# Changing an antibody Fv against a CRM domain-containing protein

Target, a CRM domain-containing protein: MTSKQRSYLKGLAMNIDPIFQIGKSSLTPEITNAVAEALEARELIKITVLKNCLDEINSLAGVLSERTHSQVVQVIGRKIVLYKQAKEENKRKIALPK

Starting Fv, heavy chain (HC) and light chain (LC): VH: DVQLQESGPSLVKPSQTLSLTCSVTGDSIKILAWSWIRKFPGNRLEYMGYVTYKGDTDYNPSLKSRISITRDTSKNQYYLDLNSVTTEDTATYYCANFDGDYWGQGTLVTVSA VL: DIVLTQSPATLSVTPGNSVSLSCRASQSVSDMLHWYQQKSHESPRLLIKAASVLNSGIPSRFSGSGSGTDFTLSINSVETEDFGMYFCQQDKTVIDTFGGGTKLEIK

Computed backbone of the complex, before any changes:
């Protein structure tokens, strides 16, 4: 991912709502699978890390991106933004700049 | 759009339990956690705690075991119970979402004999 | 415990001038620092989230900067509707999450 592409995705992410929360239990297989499904449907998602999650947020973002084969667009405040191009061409909604 | 509204008594006697309700209307599915915040006389704000849609809670330690935040998802409501109140608990009470985008109007609760 | 110290306590400004408000944390909060405005008889209004991100619907004359322990809210060309209280808030912990506030008033 180029820095131009990352900046574009950060701009898009400003206007999306978080759809997942990670709390005291941290990453579970259930939340990891749900994130993978949401990435296929939406390509760009935002996740909230609750105050009762003791794991370091940047580390969480790294592990989650590895498990879902996604890219970390940004970690900002208690938010993680992930991007993954949909496998199915008809689900692709985000055109990255060249 | 999301609207939050606090309701409950405006006057509570010392040693009683302060009980408030936050009613959520509009596109409430976007709200995954609910917070209670209070503002004391003199403009000091205090974060009291939150509850998630799954029922997980986290409370301000200064409120120790006096506080309980619960929810009823079937009614789109969440609740604050603050036990054993004193005059020091006189404040304007707000409900808000976890991220602070949506706030209720606030309700003044006075603790007085 | 994390203590947020806001300065100055009161700031008098003539509309049209620019101001900066300070928030200092006793320990690092990374970028987990947010700014709220509260006018008389109103609920708090989120202005800046995560130190520097302008919240939806907030005028561009507001901006935030800082990381770790030192944070600044800037208002370029203050307008009459900007007078009121400004609070910083950290969401790293649930205790001591708000600063004591800065009152912005007309000079």
């Amino acid at each position: 991912m180029t820095s131009k592409q990352r900046s574009y995705l950060k701009g898009l992410a400003m206007n999306i709502d978080p759809i997942f929360q990670i709390g005291k239990s941290s990453l579970t297989p259930e939340i990891t699978n749900a994130v993978a499904e949401a990435l296929e449907a939406r390509e760009l998602i935002k996740i909230t890390v609750l105050k009762n999650c003791l794991d370091e947020i940047n580390s969480l973002a790294g592990v989650l991106s590895e498990r879902t084969h996604s890219q970390v667009v940004q970690v900002i405040g208690r938010k993680i933004v992930l991007y993954k191009q949909a496998k199915e061409e008809n689900k692709r909604k985000i055109a990255l700049p060249k | 759009d999301v609207q939050l509204q606090e309701s409950g008594p405006s006057l509570v006697k010392p040693s009683q339990t302060l009980s408030l309700t936050c009613s959520v209307t509009g596109d409430s599915i976007k709200i995954l956690a609910w917070s209670w915040i209070r503002k004391f006389p003199g403009n000091r704000l205090e974060y009291m705690g939150y509850v998630t849609y799954k029922g997980d809670t986290d409370y301000n330690p200064s409120l120790k075991s006096r506080i309980s935040i619960t929810r009823d998802t079937s009614k789109n409501q969440y609740y604050l119970d603050l036990n054993s109140v004193t005059t020091e608990d006189t404040a304007t009470y707000y409900c808000a979402n976890f991220d602070g985008d949506y706030w209720g109007q606030g309700t003044l609760v006075t603790v007085s004999a | 415990d994390i203590v947020l110290t806001q300065s100055p306590a009161t700031l008098s400004v003539t509309p049209g001038n620019s101001v900066s408000l300070s928030c200092r944390a006793s320990q690092s909060v990374s970028d987990m620092l947010h700014w709220y405005q509260q006018k008389s008889h109103e609920s708090p209004r989120l202005l800046i989230k995560a130190a520097s991100v302008l919240n939806s619907g907030i005028p561009s004359r507001f901006s935030g900067s800082g990381s770790g322990t030192d944070f600044t809210l800037s208002i370029n060309s203050v307008e009459t509707e900007d007078f009121g209280m400004y609070f910083c808030q950290q969401d790293k912990t649930v205790i001591d999450t708000f600063g004591g506030g800065t009152k912005l008033e007309i000079k």

The site spans the target's strand residues Gln21, Thr48, Val75, Ile76 and Lys79, helix residue Ile57, and loop residues Asp17, Lys24, Leu50, Lys51, Asn52, Gly77 and Arg78. Antibody residues always carry HC or LC and are numbered sequentially along each chain; unprefixed residues belong to the target. All structures and outcomes here come from computation, with no affinity measured.

Each round alters the running best, initially the starting Fv, and is compared with it.

## Round 1: HC K30Q + HC D58T + LC D91I

What follows from neutralizing three charged residues? The modelled interface deteriorates sharply. In the starting Fv, HC Lys30 in CDR-H1 forms a salt bridge with Asp17, HC Asp58 lies against Asn52, and LC Asp91 against Arg78. The variant cannot be placed reliably, so lost charge pairing is only a possible cause.

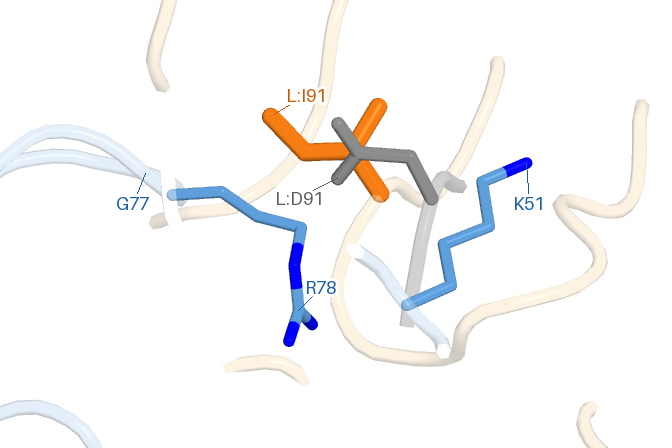
LC D91I is overlaid on the earlier pose near Lys51, Gly77 and Arg78, with the old side chain gray, the new one orange and target residues blue. Dashes in these pictures mark polar contacts in a single prediction; some don't hold up in repeat predictions, and the text doesn't count them.

## Round 2: HC F98E + LC M32L

How do glutamate in CDR-H3 and leucine in CDR-L1 fare? The pair scores above the starting Fv and becomes the running best.

HC Phe98 rests on Thr48, Leu50 and Lys51, whereas HC Glu98 finds no lasting partner. LC Leu32 keeps methionine's contacts with Gly77 and Arg78 but not Ile57. Elsewhere, HC Leu32 reaches Thr48 and Leu50, and framework HC Tyr47 hydrogen-bonds to Lys51. HC Tyr50 loses its bond to the Asn52 backbone, and LC Asp31 and LC Asp91 stop packing against Ile76 and Arg78, respectively. Removing the ring may let its neighbours settle in, but neither change can be credited alone.

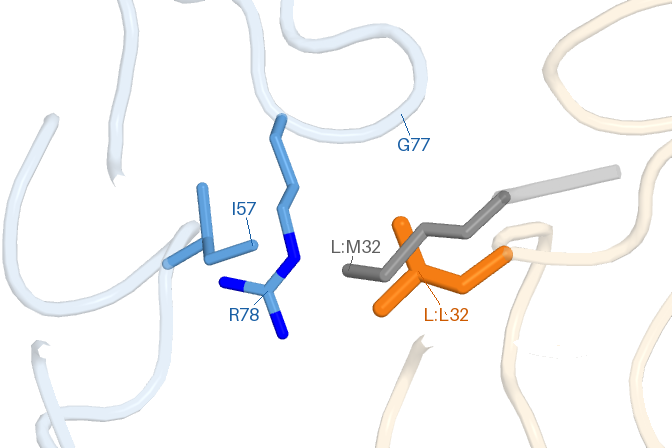
LC M32L is shown with Ile57, Gly77 and Arg78.

## Round 3: HC L32F + LC D31N

What do an aromatic ring in CDR-H1 and an amide in CDR-L1 do? Predicted affinity decreases steeply. HC Leu32 fits against Gln21, Thr48 and Leu50, but phenylalanine only grazes Pro18 and Gln21. LC Asn31 lacks aspartate's hydrogen bond to the Gly77 backbone, and the pose moves. The ring may be too bulky, and the neutral amide a poorer acceptor.

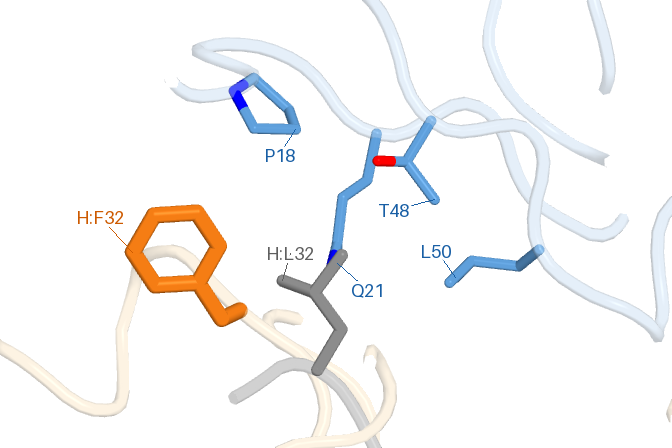
HC L32F is shown with Pro18, Gln21, Thr48 and Leu50.

## Round 4: HC K30R + HC L32F + LC D31S

How does that phenylalanine behave alongside arginine and serine? This combination scores far below the running best. HC Arg30 touches Asp17 and Pro18 without lysine's salt bridge, HC Phe32 retains only Gln21, and LC Ser31 drops the Gly77 bond. LC Leu32 also leaves Arg78, and the LC Val94 backbone releases Lys51. Keeping a charge does not guarantee keeping its pairing.

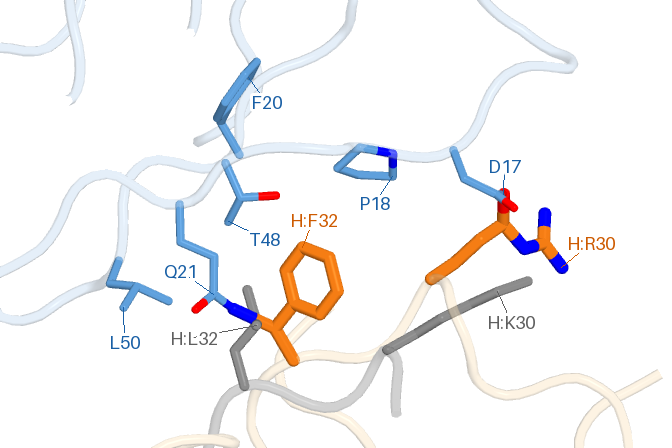
HC L32F and HC K30R are shown with Asp17, Pro18, Gln21, Thr48 and Leu50.

## Round 5: HC Y50H + HC Y53R

What happens when histidine and arginine replace two CDR-H2 tyrosines? They are predicted to weaken binding. HC Tyr50 lies against Lys51, which histidine merely brushes. HC Tyr53 touches and hydrogen-bonds to Gln21, while arginine makes no stable contact. LC Asp96 gains contact with Lys51, but the LC Val94 backbone loses its bond there. A larger, less polar ring may support that lysine's long side chain better.

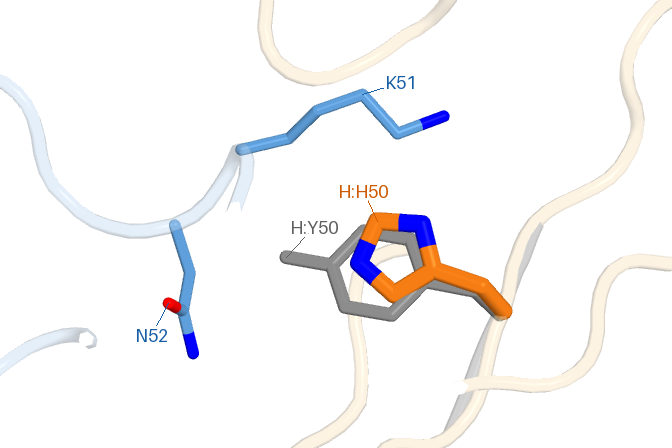
HC Y50H is shown with Lys51 and Asn52.

## Round 6: HC T52G + LC A50G

What is the effect of a glycine in each chain's second CDR? The pair is predicted to be severely damaging. HC Thr52 only skims Asn52, while LC Ala50 sets its methyl against Ile76. No dependable complex emerges for the variant. Glycine removes that methyl and may loosen both loops.

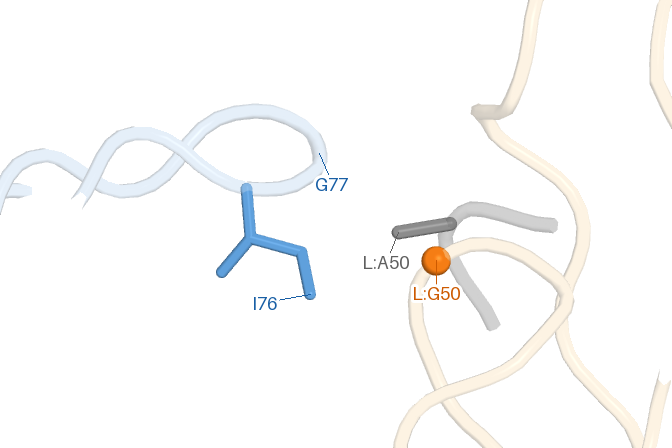
LC A50G is shown with Ile76 and Gly77.

## Round 7: HC D56S + LC K92I

How does the Fv respond to losing a charge in CDR-H2 and another in CDR-L3? The modelled interface deteriorates greatly, and the variant's placement is uncertain. HC Asp56 sits at the fringe of Lys24 and Asn52, and LC Lys92 bonds to Arg78 through its backbone. Isoleucine has the same backbone atoms, so contacts alone leave the result unexplained.

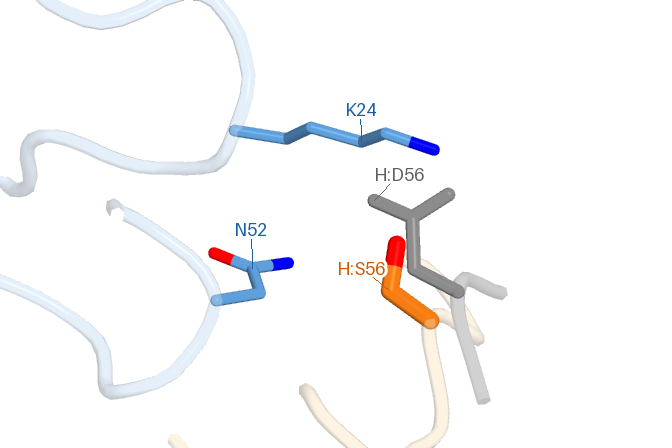
HC D56S is shown with Lys24 and Asn52.

## Round 8: HC T52D + LC L32E + LC D91L

What comes of adding two acids and removing one? Predicted affinity decreases substantially.

HC Asp52 turns threonine's faint contact with Asn52 into a hydrogen bond, and LC Glu32 keeps leucine's contacts while adding a salt bridge to Arg78. HC Tyr50, HC Tyr53 and HC Lys54 gain contacts with Asn52, Leu50 and Ser25, respectively. However, LC Leu91 only grazes Lys51 and Arg78, without aspartate's backbone bond to Arg78. HC Lys30 loses its Asp17 bridge, and HC Leu32 leaves Gln21 and Leu50. The new bonds apparently fail to offset these losses.

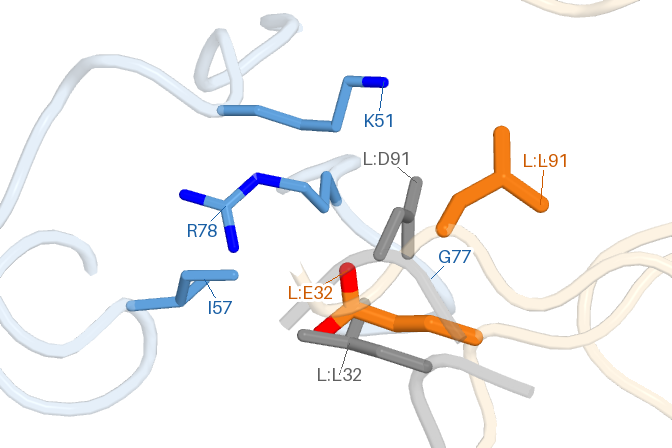
LC L32E and LC D91L are shown with Lys51, Ile57, Gly77 and Arg78.

## Round 9: HC L32I + HC Y50F + HC Y53L

How do three nonpolar replacements compare? They are predicted to be tolerated, scoring about level with the running best, which stays in place. HC Ile32 keeps Gln21, Thr48 and Leu50, and HC Phe50 keeps Lys51, suggesting that the tyrosine hydroxyl is dispensable there. HC Leu53 gives up tyrosine's packing and hydrogen bond with Gln21, so those appear optional in this setting.

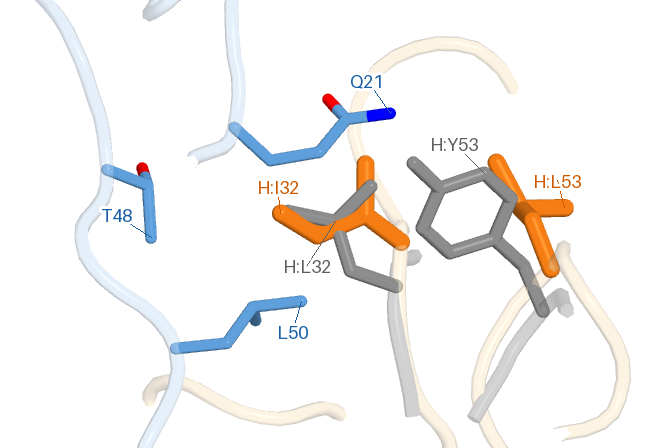
HC L32I and HC Y53L are shown with Gln21, Thr48 and Leu50.

## Round 10: HC Y50L + LC A50H + LC K92W

What if HC loses a ring and LC gains two? The variant scores far below the running best and has no trustworthy placement. Leucine replaces the ring against Lys51, histidine the methyl against Ile76, and tryptophan the residue whose backbone holds Arg78. Crowding by the new rings is plausible but unconfirmed.

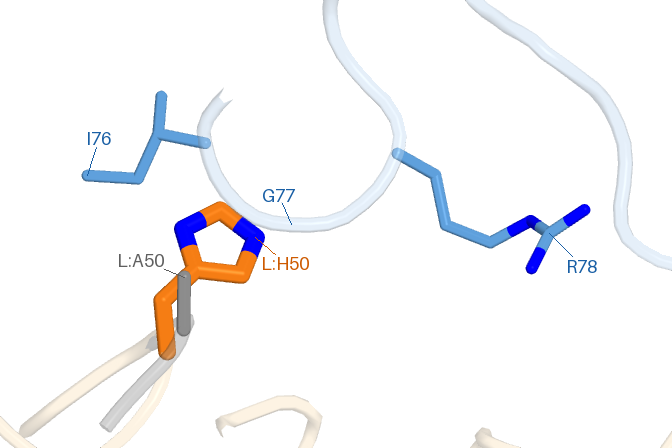
LC A50H is shown with Ile76, Gly77 and Arg78.

## Round 11: HC Y53H + HC D99G + LC V94F

How do changes spread over CDR-H2, CDR-H3 and CDR-L3 combine? They are predicted to weaken binding considerably. HC His53 trades tyrosine's Gln21 contacts for a light touch on Leu50. HC Gly99 cannot make aspartate's salt bridge with Lys79. LC Phe94 loses valine's backbone bond to Lys51, and the LC Lys92 bond to Arg78 also disappears, hinting that the ring displaces CDR-L3.

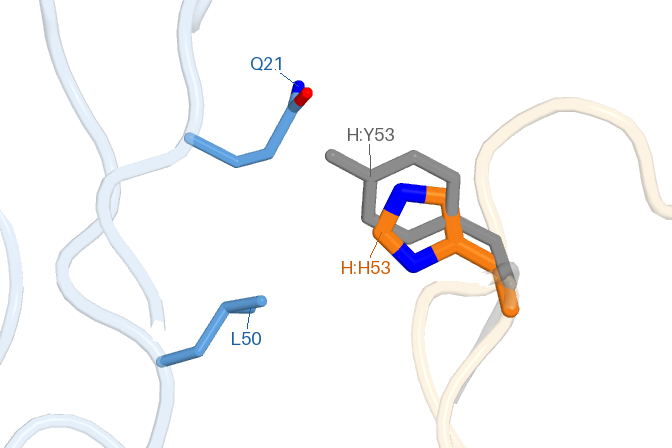
HC Y53H is shown with Gln21 and Leu50.

## Round 12: LC D31Q + LC L32E

What results from two longer polar residues in CDR-L1? Predicted affinity decreases sharply, with no reliable bound arrangement. LC Asp31 bonds to the Gly77 backbone, and LC Leu32 covers Gly77 and Arg78. Glutamine may lack the charge and fit for that bond, although glutamate, also present in round 8, could share the blame.

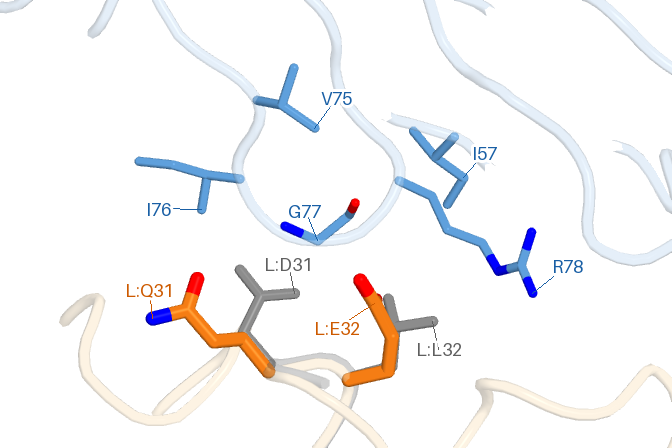
LC L32E and LC D31Q are overlaid on the earlier pose near Ile57, Ile76, Gly77 and Arg78.

## Round 13: HC Y53Q + HC D99W + LC K92Q

Where do two glutamines and a tryptophan leave the design? It scores far below the running best, and its position on the target is unresolved. The replaced residues bond to Gln21, Lys79 and Arg78, respectively. Like glycine earlier, tryptophan at HC 99 cannot form a salt bridge with Lys79, a possible common cause.

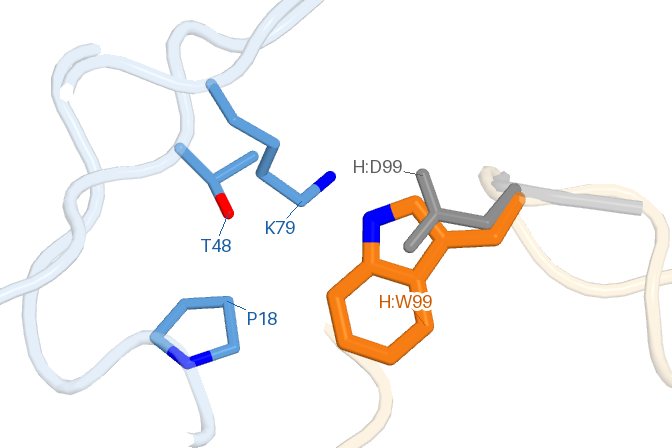
HC D99W is shown with Pro18, Thr48 and Lys79.

## Round 14: LC A50Y + LC K92Q

What does tyrosine in CDR-L2 do together with glutamine in CDR-L3? The pair is predicted to be heavily damaging, and no credible complex forms in the model. The ring may crowd Ile76 where alanine fits. Replacing LC Lys92 could also reshape the backbone that holds Arg78.

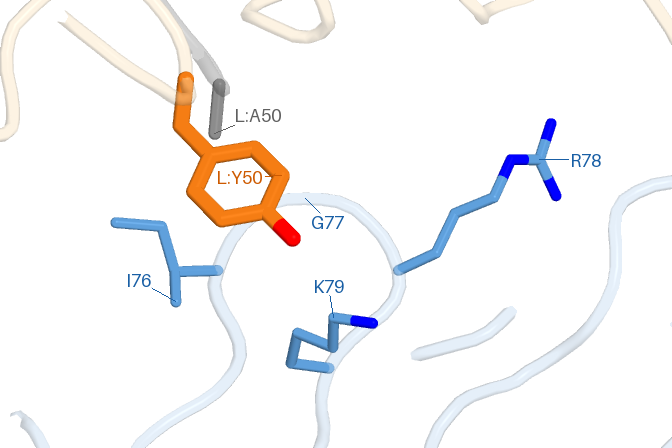
LC A50Y is shown with Ile76, Gly77, Arg78 and Lys79.

## Round 15: HC W34I + HC K54D + LC V94A

What follows from two smaller side chains and a charge reversal? The modelled interface improves, and this variant becomes the running best, with round 2's changes retained.

Neither HC 34 nor HC 54 holds a persistent target contact before or after, and LC Ala94 keeps valine's backbone bond to Lys51. The gains lie nearby: HC Tyr53 reaches Leu50, and HC Asp56 forms a salt bridge with Lys24 and a hydrogen bond with Asn52. CDR-H2 may be better seated, or more attracted to this basic surface, but individual contributions are unknown.

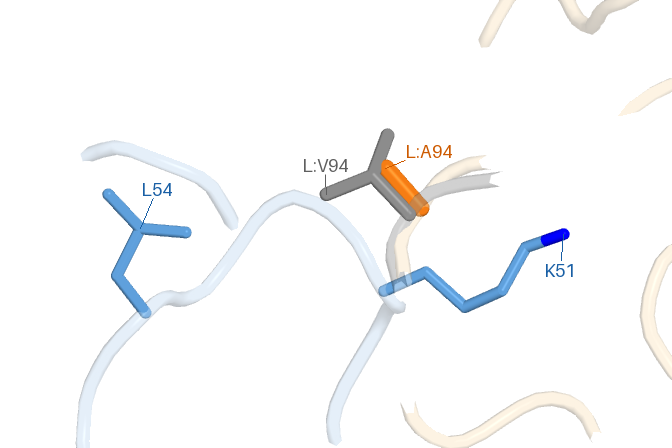
LC V94A is shown with Lys51 and Leu54.

## Round 16: HC T52I + HC Y53K + LC A50L

How do two larger aliphatic residues and a lysine fare? The modelled interface deteriorates markedly. HC Ile52 meets Asn52 more fully than threonine, and LC Leu50 extends alanine's Ile76 contact to Gly77. Yet HC Lys53 only brushes Gln21, losing tyrosine's hydrogen bond and Leu50 contact. The bonds from LC Asp31 to Gly77 and LC Ala94 to Lys51 also vanish. Extra bulk may push neighbouring loops out of reach.

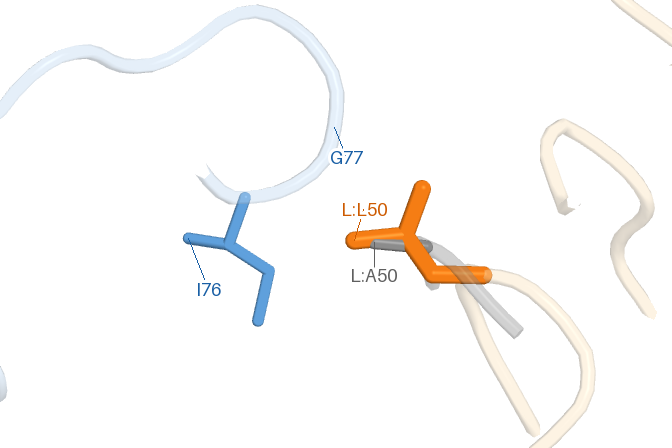
LC A50L is shown with Ile76 and Gly77.

## Round 17: HC D56L + LC D31V

What happens when two aspartates become hydrophobic? Predicted affinity decreases greatly, and the variant cannot be positioned with confidence. Leucine cannot reproduce the bonds from HC Asp56 to Lys24 and Asn52, nor valine the bond from LC Asp31 to Gly77. Either loss could contribute.

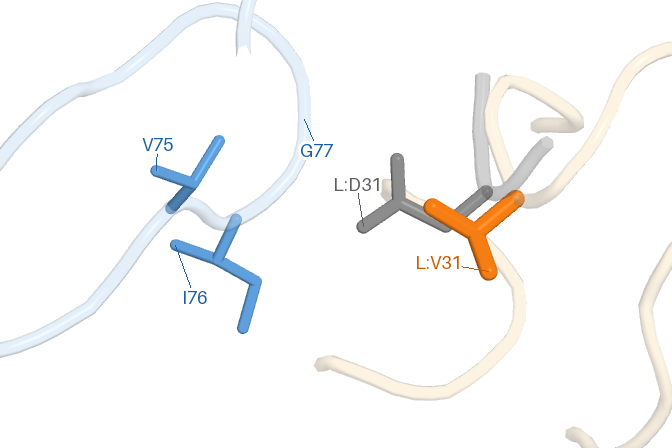
LC D31V is overlaid on the earlier pose near Val75, Ile76 and Gly77.

## The resulting design

The best design overall comes from round 15 and carries HC W34I + HC K54D + HC F98E + LC M32L + LC V94A. It scores far above the starting Fv, with a confidently predicted interface.

Its sequences: VH: DVQLQESGPSLVKPSQTLSLTCSVTGDSIKILAISWIRKFPGNRLEYMGYVTYDGDTDYNPSLKSRISITRDTSKNQYYLDLNSVTTEDTATYYCANEDGDYWGQGTLVTVSA VL: DIVLTQSPATLSVTPGNSVSLSCRASQSVSDLLHWYQQKSHESPRLLIKAASVLNSGIPSRFSGSGSGTDFTLSINSVETEDFGMYFCQQDKTAIDTFGGGTKLEIK

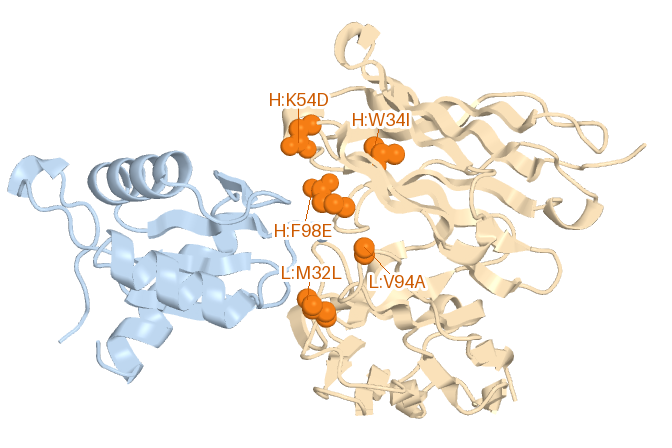
The whole final complex shows the target in pale blue, the Fv in pale orange, and side chains that differ from the start as orange spheres.

## What this target wants from a binder

The predictions favor acids facing the target's lysines: HC Asp56 for Lys24, HC Asp99 for Lys79 and LC Asp96 for Lys51. They also favor LC Asp31 at the Gly77 backbone, and a CDR-L3 whose backbone bonds to Arg78 through LC Asp91 and LC Lys92 and to Lys51 through a small LC 94.

For packing, they favor leucine or isoleucine at HC 32 against Gln21, Thr48 and Leu50, tyrosine or phenylalanine at HC 50 against Lys51, leucine at LC 32 over Gly77 and Arg78, and alanine at LC 50 against Ile76. HC Tyr47 bonds to Lys51, and HC Tyr53 covers Gln21 and Leu50, though leucine at HC 53 is tolerated in one combination.

The predictions disfavor rings at HC 32, LC 50 and LC 94, basic residues at HC 53, and replacing HC Asp56, HC Asp99, LC Asp31, LC Asp91 or LC Lys92. Because every round combines changes, these preferences are inferences. Across them, an added contact seems worthwhile only when the surrounding ones survive.